# A nanobody against gluconokinase, edit by edit

Let us begin with a tryptophan. It sits in a helix near the C-terminal end of our target, a gluconokinase from Alteromonadaceae, with a pair of glutamates just beyond it and a strand alongside. The starting nanobody met the strand with CDR2 and the glutamates with CDR3, and both loops touched the tryptophan.

The target: MKDTQGLNVLVMGVSGSGKTTIGRMLAQELAGEFIDGDDLHPQNNIDKMRQGIPLNDGDRQPWLSKVAECFATAKRQGKIRVIACSALKRQYRDVLRSGDSKLCTLFLNPDPQLLKKRMLSREHFMPTALLQSQLDTLESPTGEGLTFEYQSASGDISAQHITSAFLSWLLEERIYNGKQEI

The starting binder: QVQLQQSGGGLVQAGGSLRLSCAASGRTLSDYTVGWFRQAPGKEREFVGGIVGGVNGLTYADSVRGRFTISRDDAKATVYLQMNSLKPEDTAVYYCATTVSNKYYRRPEKYDIWGQGTQVTVSS

Predicted structure:
């Protein structure tokens, strides 16, 4: 076993679950790089999303391959990389794991009723039908290994608490053992 | 002083299900990390899964992943272990334990308060 090794983290969940906020904070705590997976979409996907047209799995494949490549690059370079990506189906996560079989998943799974309340109260309203479609699509990663699930019970939990809990899991499971050299 | 009262368990056929309960007296468990452990005869106590206080962070040992689910009912100050698709290898005394920390711990020595244990026997 090498003295130092990289760490790849997928922060997944439905829209509004906090992936970007928590992903940025986690990357900062790990002294690693954060990538918003939405920034990796090819232009055609961006155009469809701006028009409100749902992506299909053919649209997702080149995007998921790009995310997987980002994980593979970090693995080869021994770097720490955190990517926020909804990754709602197991088949999508299988593509991502092809980039790194040791990929760790932080599954953000807040109570759907809390998510609906957040969406209705926001200045930039998101239709509850879109949220429900994502919830219906979601295939829980719990049986897939190397997964830490955040599940809200009541009220809002700060990003700092979620990040701290996940970091403690990485350390206790010896997935992460300290700073990268190089 | 907090005490943990366990209930549930018993004899079940392979492929069956059981739900274990871990109820706290005198305080809520919502801010406390709860771990589930098991110990088969002649073996060391083994981590099964845990729920991190405050945030409800969940993780499971590989041997039970996908079959066992942990949940919390704050109103009843109770944490549950739902055990599905049981195998004879799951036969053990099951323990719940808590610590005052809201961090994840896998190791038993990090837990301050232990339940009395509940026998689970899975027959083939």
């Amino acid at each position: 076993m090498k003295d130092t090794q990289g760490l790849n983290v997928l922060v997944m969940g439905v829209s509004g679950s906090g992936k970007t906020t928590i992903g940025r904070m986690l990357a900062q705590e790990l002294a690693g790089e954060f990538i918003d997976g939405d920034d990796l979409h090819p232009q055609n996907n961006i155009d469809k999303m701006r028009q409100g047209i749902p992506l299909n799995d053919g649209d997702r494949q080149p995007w998921l391959s790009k995310v997987a490549e980002c994980f593979a690059t970090a693995k080869r370079q021994g770097k720490i990389r955190v990517i926020a990506c909804s990754a709602l189906k197991r088949q999508y996560r299988d593509v991502l794991r092809s980039g790194d079989s040791k990929l760790c998943t932080l599954f953000l799974n807040p109570d759907p009723q809390l998510l609906k309340k957040r969406m209705l109260s926001r200045e930039h309203f998101m239709p509850t039908a879109l949220l429900q479609s994502q919830l219906d699509t979601l295939e829980s990663p719990t049986g897939e290994g190397l997964t830490f699930e955040y599940q809200s019970a009541s009220g809002d939990i700060s990003a700092q608490h979620i990040t701290s809990a996940f970091l403690s899991w990485l350390l206790e499971e010896r997935i992460y053992n300290g700073k990268q050299e190089i | 002083q907090v005490q943990l009262q366990q209930s549930g368990g018993g004899l079940v056929q392979a492929g069956g299900s059981l739900r274990l309960s871990c109820a706290a007296s005198g305080r809520t468990l919502s801010d406390y990390t709860v771990g589930w452990f098991r110990q088969a005869p002649g073996k060391e106590r083994e981590f099964v899964g845990g729920i991190v206080g405050g945030v409800n962070g969940l993780t499971y040992a590989d041997s039970v992943r996908g079959r066992f689910t942990i949940s919390r009912d704050d109103a009843k100050a109770t944490v549950y272990l739902q055990m599905n698709s049981l195998k004879p290898e799951d036969t053990a005394v099951y323990y719940c334990a808590t610590t005052v920390s809201n961090k994840y711990y896998r190791r038993p020595e990090k837990y301050d308060i232990w339940g009395q244990g509940t026998q689970v026997t899975v027959s083939s």

Every structure and binding outcome here was computed, with no affinity measurement behind it. Residues are numbered sequentially along each chain, without an antibody numbering scheme. A script chose the edits, and each design was built on and compared with the best so far, the incumbent.

## p.Thr99Arg

We start in the binder's CDR3, where Thr99 had no lasting contact with the target. After p.Thr99Arg, the binder showed a predicted gain in affinity and became the incumbent. The arginine made no lasting contact either. Its positive charge may have suited this glutamate-rich site from a distance, but that is only an inference.

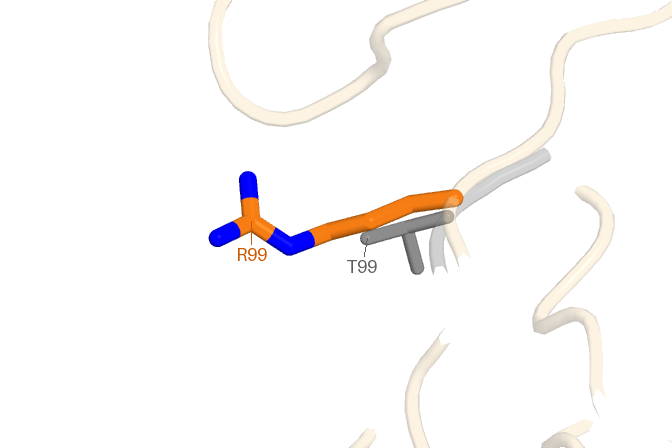
The binder's p.Thr99Arg, with no target residue near enough to draw; close-ups show old side chains in gray, new ones in orange and target residues in blue. Dashes in these pictures mark polar contacts in a single prediction; the description keeps to bonds found in a majority of the models.

## p.Val52Ala and p.Tyr104Phe

Val52 in CDR2 rested against the target's Phe148. Tyr104 in CDR3 lay against Ser168, Trp169, Glu172 and Glu173, hydrogen bonding to Glu173 and, through its backbone, to Ser168. The predicted binding verdict was much worse, and the incumbent stayed.

The complex could not be modelled reliably. Alanine offers less hydrophobic surface, and phenylalanine lacks the hydroxyl to donate to a carboxylate, so either loss could have been responsible.

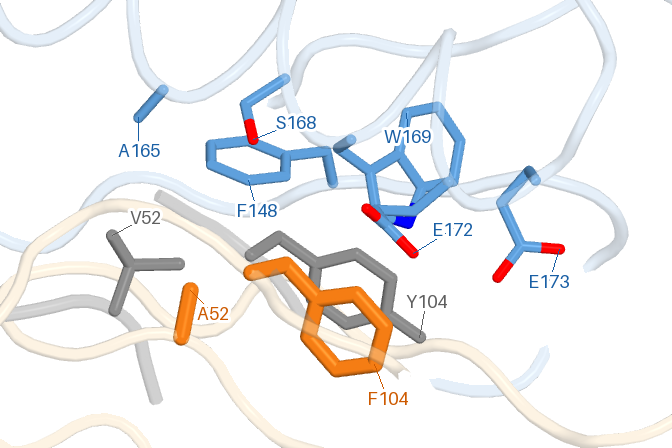
The binder's p.Tyr104Phe and p.Val52Ala, with target Phe148, Ser168, Trp169, Glu172 and Glu173.

## p.Thr59Tyr and p.Tyr105Ser

Thr59 in CDR2 nestled against the target's Trp169 and hydrogen bonded to it, while Tyr105 in CDR3 only grazed Glu172. This variant was predicted to be strongly affinity-lowering and was dropped.

No dependable binding geometry emerged. A tyrosine may have been too large beside the tryptophan, or removing the ring at 105 may have unsettled CDR3.

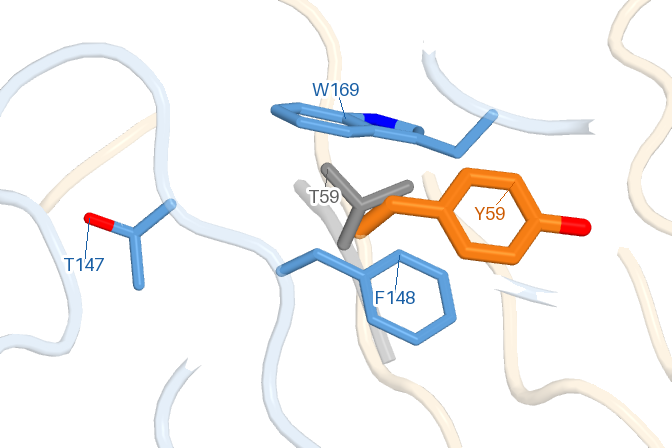
The binder's p.Thr59Tyr, with target Thr147, Phe148 and Trp169.

## p.Leu58Ile and p.Ser101Gly

Leu58 in CDR2 paired its backbone with that of the target's Glu149 and leaned on Glu149 and Gln151. Ser101 in CDR3 had no regular partner. Predicted affinity was diminished, so the incumbent stood.

Isoleucine kept the backbone bond and the Gln151 contact but lost the packing against Glu149. Branching nearer the backbone may have covered the strand less well, although the glycine could also have loosened CDR3.

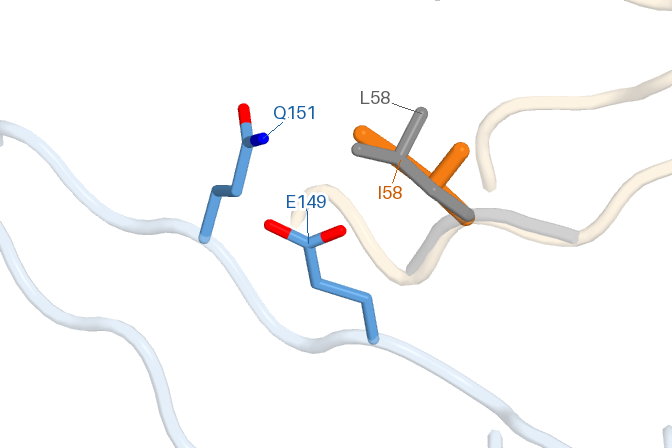
The binder's p.Leu58Ile, with target Glu149 and Gln151.

## p.Gly54Ile and p.Val100Lys

Gly54 in CDR2 just brushed the target's Ile157, and Val100 in CDR3 made no persistent contact. The variant showed essentially unchanged predicted binding and was not adopted.

Ile54 reached the target's His161, and the binder's Val55 picked up Ile162, while Lys100 found no partner. So there was room for a larger residue at 54, but added contact did not guarantee a better design.

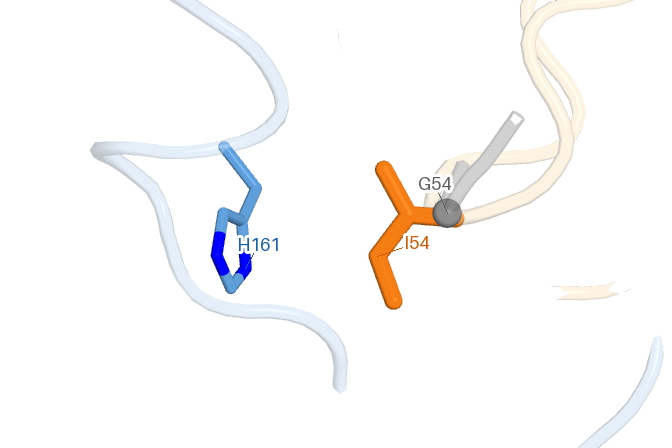
The binder's p.Gly54Ile, with target His161.

## p.Leu58Trp and p.Arg106Lys

Leu58 still lay along the target's Glu149 and Gln151. Arg106 in CDR3 sat against both helix glutamates, with a backbone hydrogen bond to Glu172 and a salt bridge to Glu173. The model suggested that these edits left affinity far lower than before, and both were discarded.

There was no trustworthy complex to inspect. Tryptophan may have crowded the strand, and lysine, though still positive, lacks arginine's broad hydrogen-bonding head.

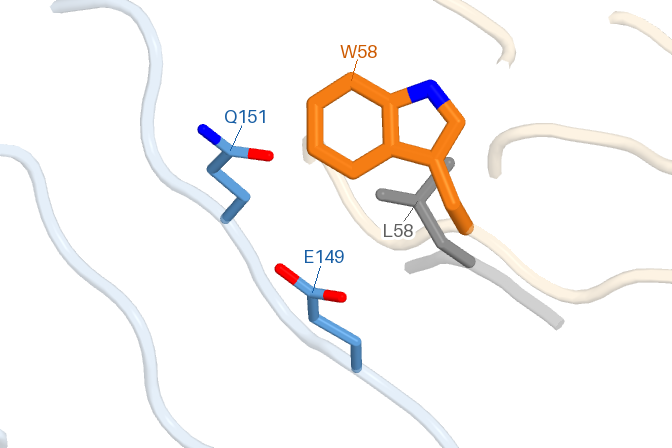
The binder's p.Leu58Trp, with target Glu149 and Gln151.

## p.Tyr105Phe and p.Tyr111Lys

Of these CDR3 tyrosines, Tyr105 skimmed the target's Glu172 and Tyr111 had no stable contact. After the edits, the binder showed a gain in computed affinity and took over as incumbent.

Phe105 still only skimmed Glu172, and Lys111 stayed unengaged. Elsewhere, the binder's Arg107 added hydrogen bonding with Glu172 and settled against the target's Arg174, while Asn56 lost a hydrogen bond to Gln151's backbone and Lys103 eased away from Ser168. Perhaps CDR3 sat better, but neither edit can take the credit alone.

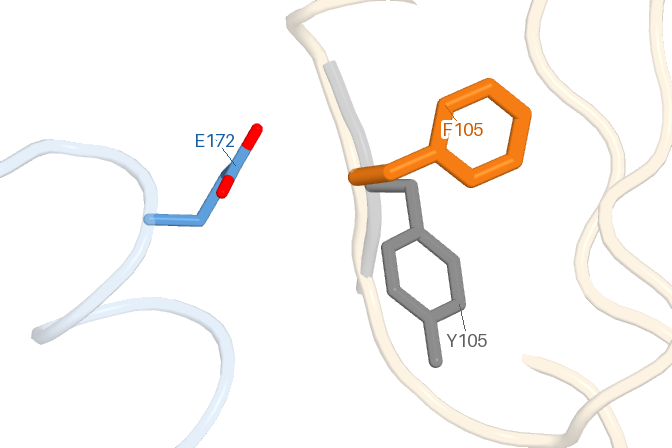
The binder's p.Tyr105Phe, with target Glu172.

## p.Lys103Arg and p.Arg107Thr

In CDR3, Lys103 lightly touched the target's Ser164 and Ser168. Arg107 held Glu172 through a salt bridge and hydrogen bonds, despite lying against the like-charged Arg174. The predicted binding verdict was worse, leaving the incumbent in place.

Arg103 made only glancing contact with Ser168 and Leu171, and Thr107 hardly reached Glu172. The binder's Asn56 regained its bond to Gln151's backbone, but losing the hold on Glu172 probably mattered more.

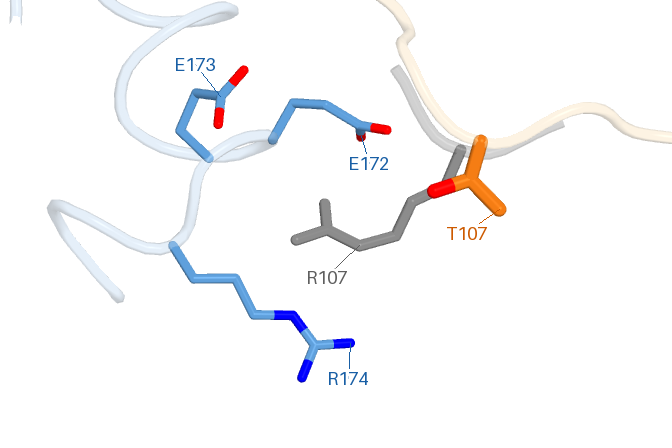
The binder's p.Arg107Thr, with target Glu172, Glu173 and Arg174.

## p.Val34Thr and p.Val100Lys

Neither Val34 in CDR1 nor Val100 in CDR3 had a steady partner on the target. The variant was predicted to be affinity-enhancing, and both edits were carried forward.

Neither new residue engaged the target, although the binder's Lys103 returned to Ser168. The contacts offer little explanation, and Lys100 had already appeared in a neutral pair.

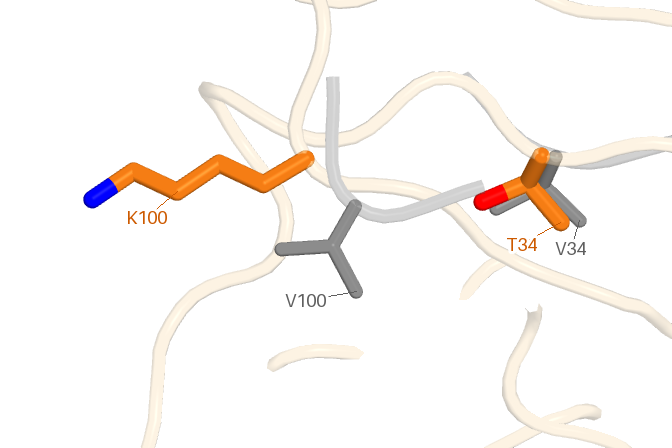
The binder's p.Val34Thr and p.Val100Lys, with no target residue near enough to draw.

## p.Lys103His and p.Arg107Lys

Lys103 now rested on the target's Ser168, and Arg107 still gripped Glu172 beside Arg174. Predicted affinity was sharply diminished versus the incumbent, which was kept.

The modelled placement was too uncertain to read. Lysine may have failed to reproduce arginine's hydrogen bonds, suggesting that charge alone was insufficient at 107, but the shorter, mostly neutral histidine could equally have done the damage.

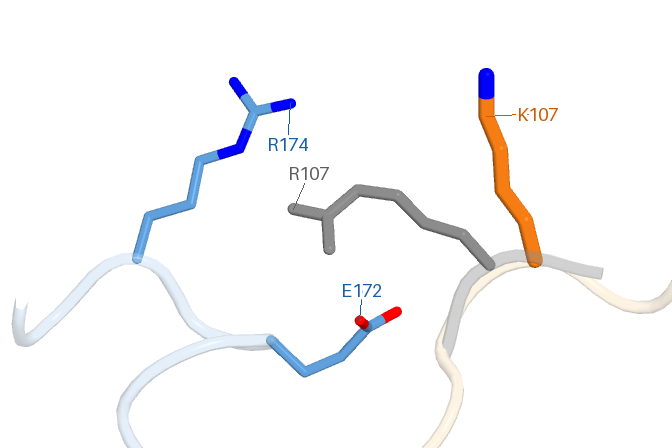
The binder's p.Arg107Lys, with target Glu172 and Arg174.

## p.Val55Leu and p.Asn56Asp

Back in CDR2, Val55 sat among the target's Tyr150, Ile157 and His161. Asn56 lay against Gln151, with backbone pairing and further hydrogen bonding to its main chain. The variant showed greatly reduced predicted binding and was set aside.

Leu55 kept the valine's partners and added Ala165. Asp56 kept the backbone pairing, but its other bonding moved to Ala153's backbone. Aspartate cannot donate a hydrogen bond as asparagine's amide does, and it brings negative charge to an acidic site. Alternatively, leucine may have overfilled its niche.

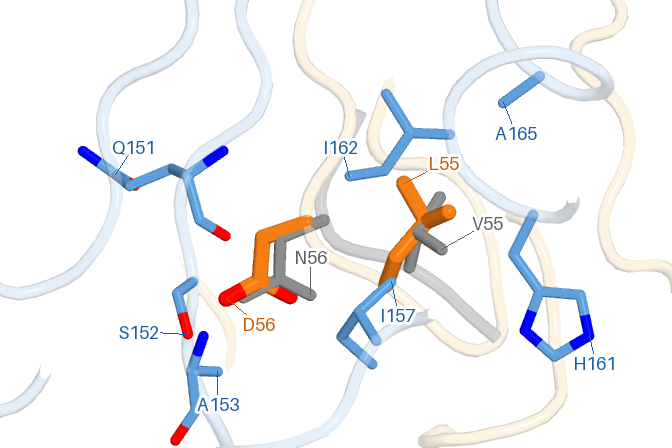
The binder's p.Val55Leu and p.Asn56Asp, with target Gln151, Ala153, Ile157, His161 and Ala165.

## p.Gly57Ala

Gly57 in CDR2 was in faint contact with the target's Phe148 and Glu149. The model suggested that p.Gly57Ala left affinity far lower than before, so the glycine stayed.

The new methyl group met Phe148, but the binder's Leu58 lost its packing against Glu149, and framework Arg65 lost its packing against Glu144 and Gly145. Here we can blame a single edit. Probably the loop needed glycine's small size or backbone freedom to lie flush with the strand.

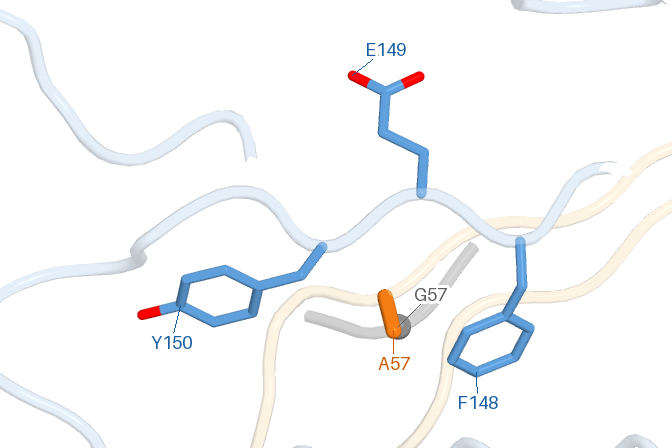
The binder's p.Gly57Ala, with target Phe148, Glu149 and Tyr150.

## p.Gly54Ile and p.Lys100Arg

Gly54 still only grazed the target's Ile157, and Lys100 had no lasting contact. After these edits, the binder showed a predicted gain in affinity and became the incumbent.

Ile54 again lay against His161, the binder's Asn56 gained a hydrogen bond to Gln151, and Arg100 remained unengaged. Covering His161 may have helped, but the same isoleucine had been part of a neutral pair, so any benefit seemed to depend on context.

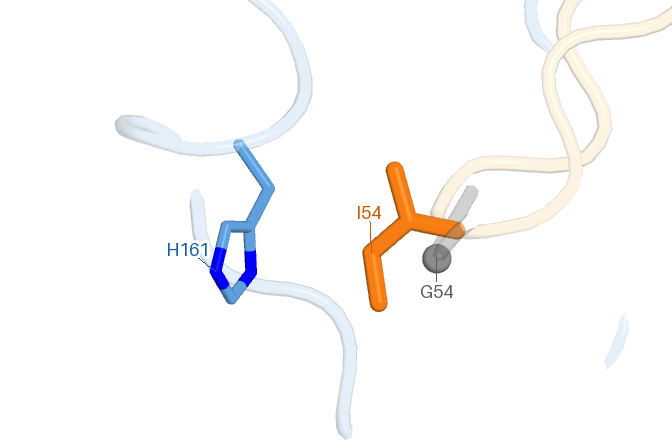
The binder's p.Gly54Ile, with target His161.

## p.Arg100Glu and p.Glu109Ser

Arg100 and Glu109, both in CDR3, had no regular contact with the target. The predicted binding verdict was about steady, and the incumbent remained.

Neither replacement engaged the target. Position 100 tolerated a charge reversal, at least with Glu109 removed, which cautions us against crediting earlier gains simply to positive charge.

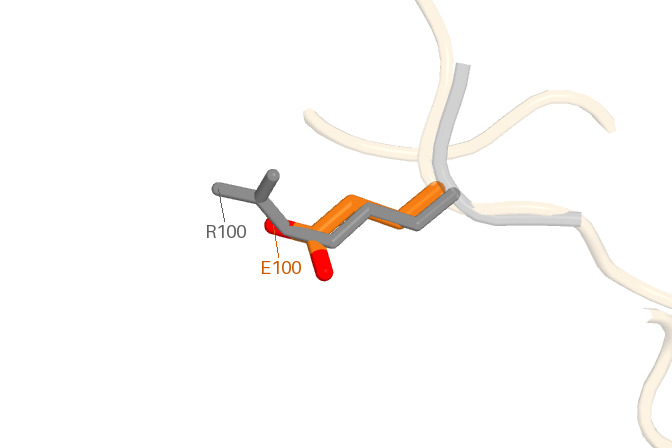
The binder's p.Arg100Glu, with no target residue near enough to draw.

## p.Asn56His and p.Phe105His

Asn56 was hydrogen bonded to both the backbone and side chain of the target's Gln151, while Phe105 brushed Glu172. This variant was predicted to be strongly affinity-lowering and was not kept.

His56 touched Gln151 and Ala153 but formed none of those bonds, and His105 still only brushed Glu172. The binder's Tyr104 gained packing against Ser168, while Thr59 lost a bond to Thr147's backbone. Disrupted strand pairing seems the likelier cause, though the edits were not separated.

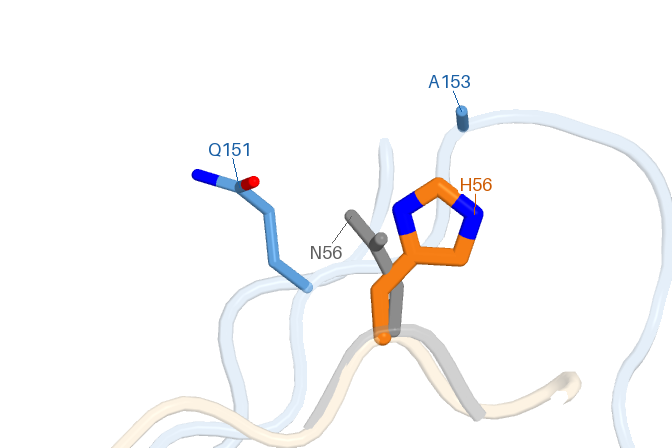
The binder's p.Asn56His, with target Gln151 and Ala153.

## What this target wants

The best design carried p.Val34Thr, p.Gly54Ile, p.Thr99Arg, p.Val100Arg, p.Tyr105Phe and p.Tyr111Lys. Its predicted binding was far better than the start's, with a confidently modelled interface.

Its sequence: QVQLQQSGGGLVQAGGSLRLSCAASGRTLSDYTTGWFRQAPGKEREFVGGIVGIVNGLTYADSVRGRFTISRDDAKATVYLQMNSLKPEDTAVYYCATRRSNKYFRRPEKKDIWGQGTQVTVSS

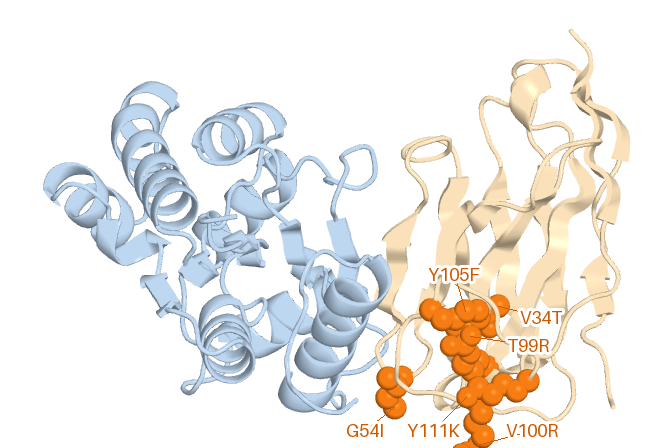
The final complex, with the target pale blue, the binder pale orange and side chains that differ from the start as orange spheres.

Along the target's strand, the predictions favor a close-fitting CDR2: Asn56 with its amide at Gln151, Gly57 without a side chain, and Leu58 paired with Glu149. They favor modest hydrophobic residues around it, with Val52 on Phe148, Ile54 on His161, and Val55 among Tyr150, Ile157, His161 and Ile162. Framework Tyr60 and Arg65 met the target's loop from Thr142 to Gly145, but were never varied.

At the helix, they favor the small, polar Thr59 beside Trp169, Lys103 against Ser168, Tyr104 with its ring on Trp169 and its hydroxyl available to Glu173, and Arg106 and Arg107 bridging to Glu173 and Glu172.

Most of these preferences came from paired edits, so hold them loosely. Still, the predictions argue against bulk at binder positions 57 to 59, replacing Asn56, and giving up Tyr104 or either interface arginine, even for a close chemical relative. The gains came from editing residues that had little or no target contact while leaving that core intact.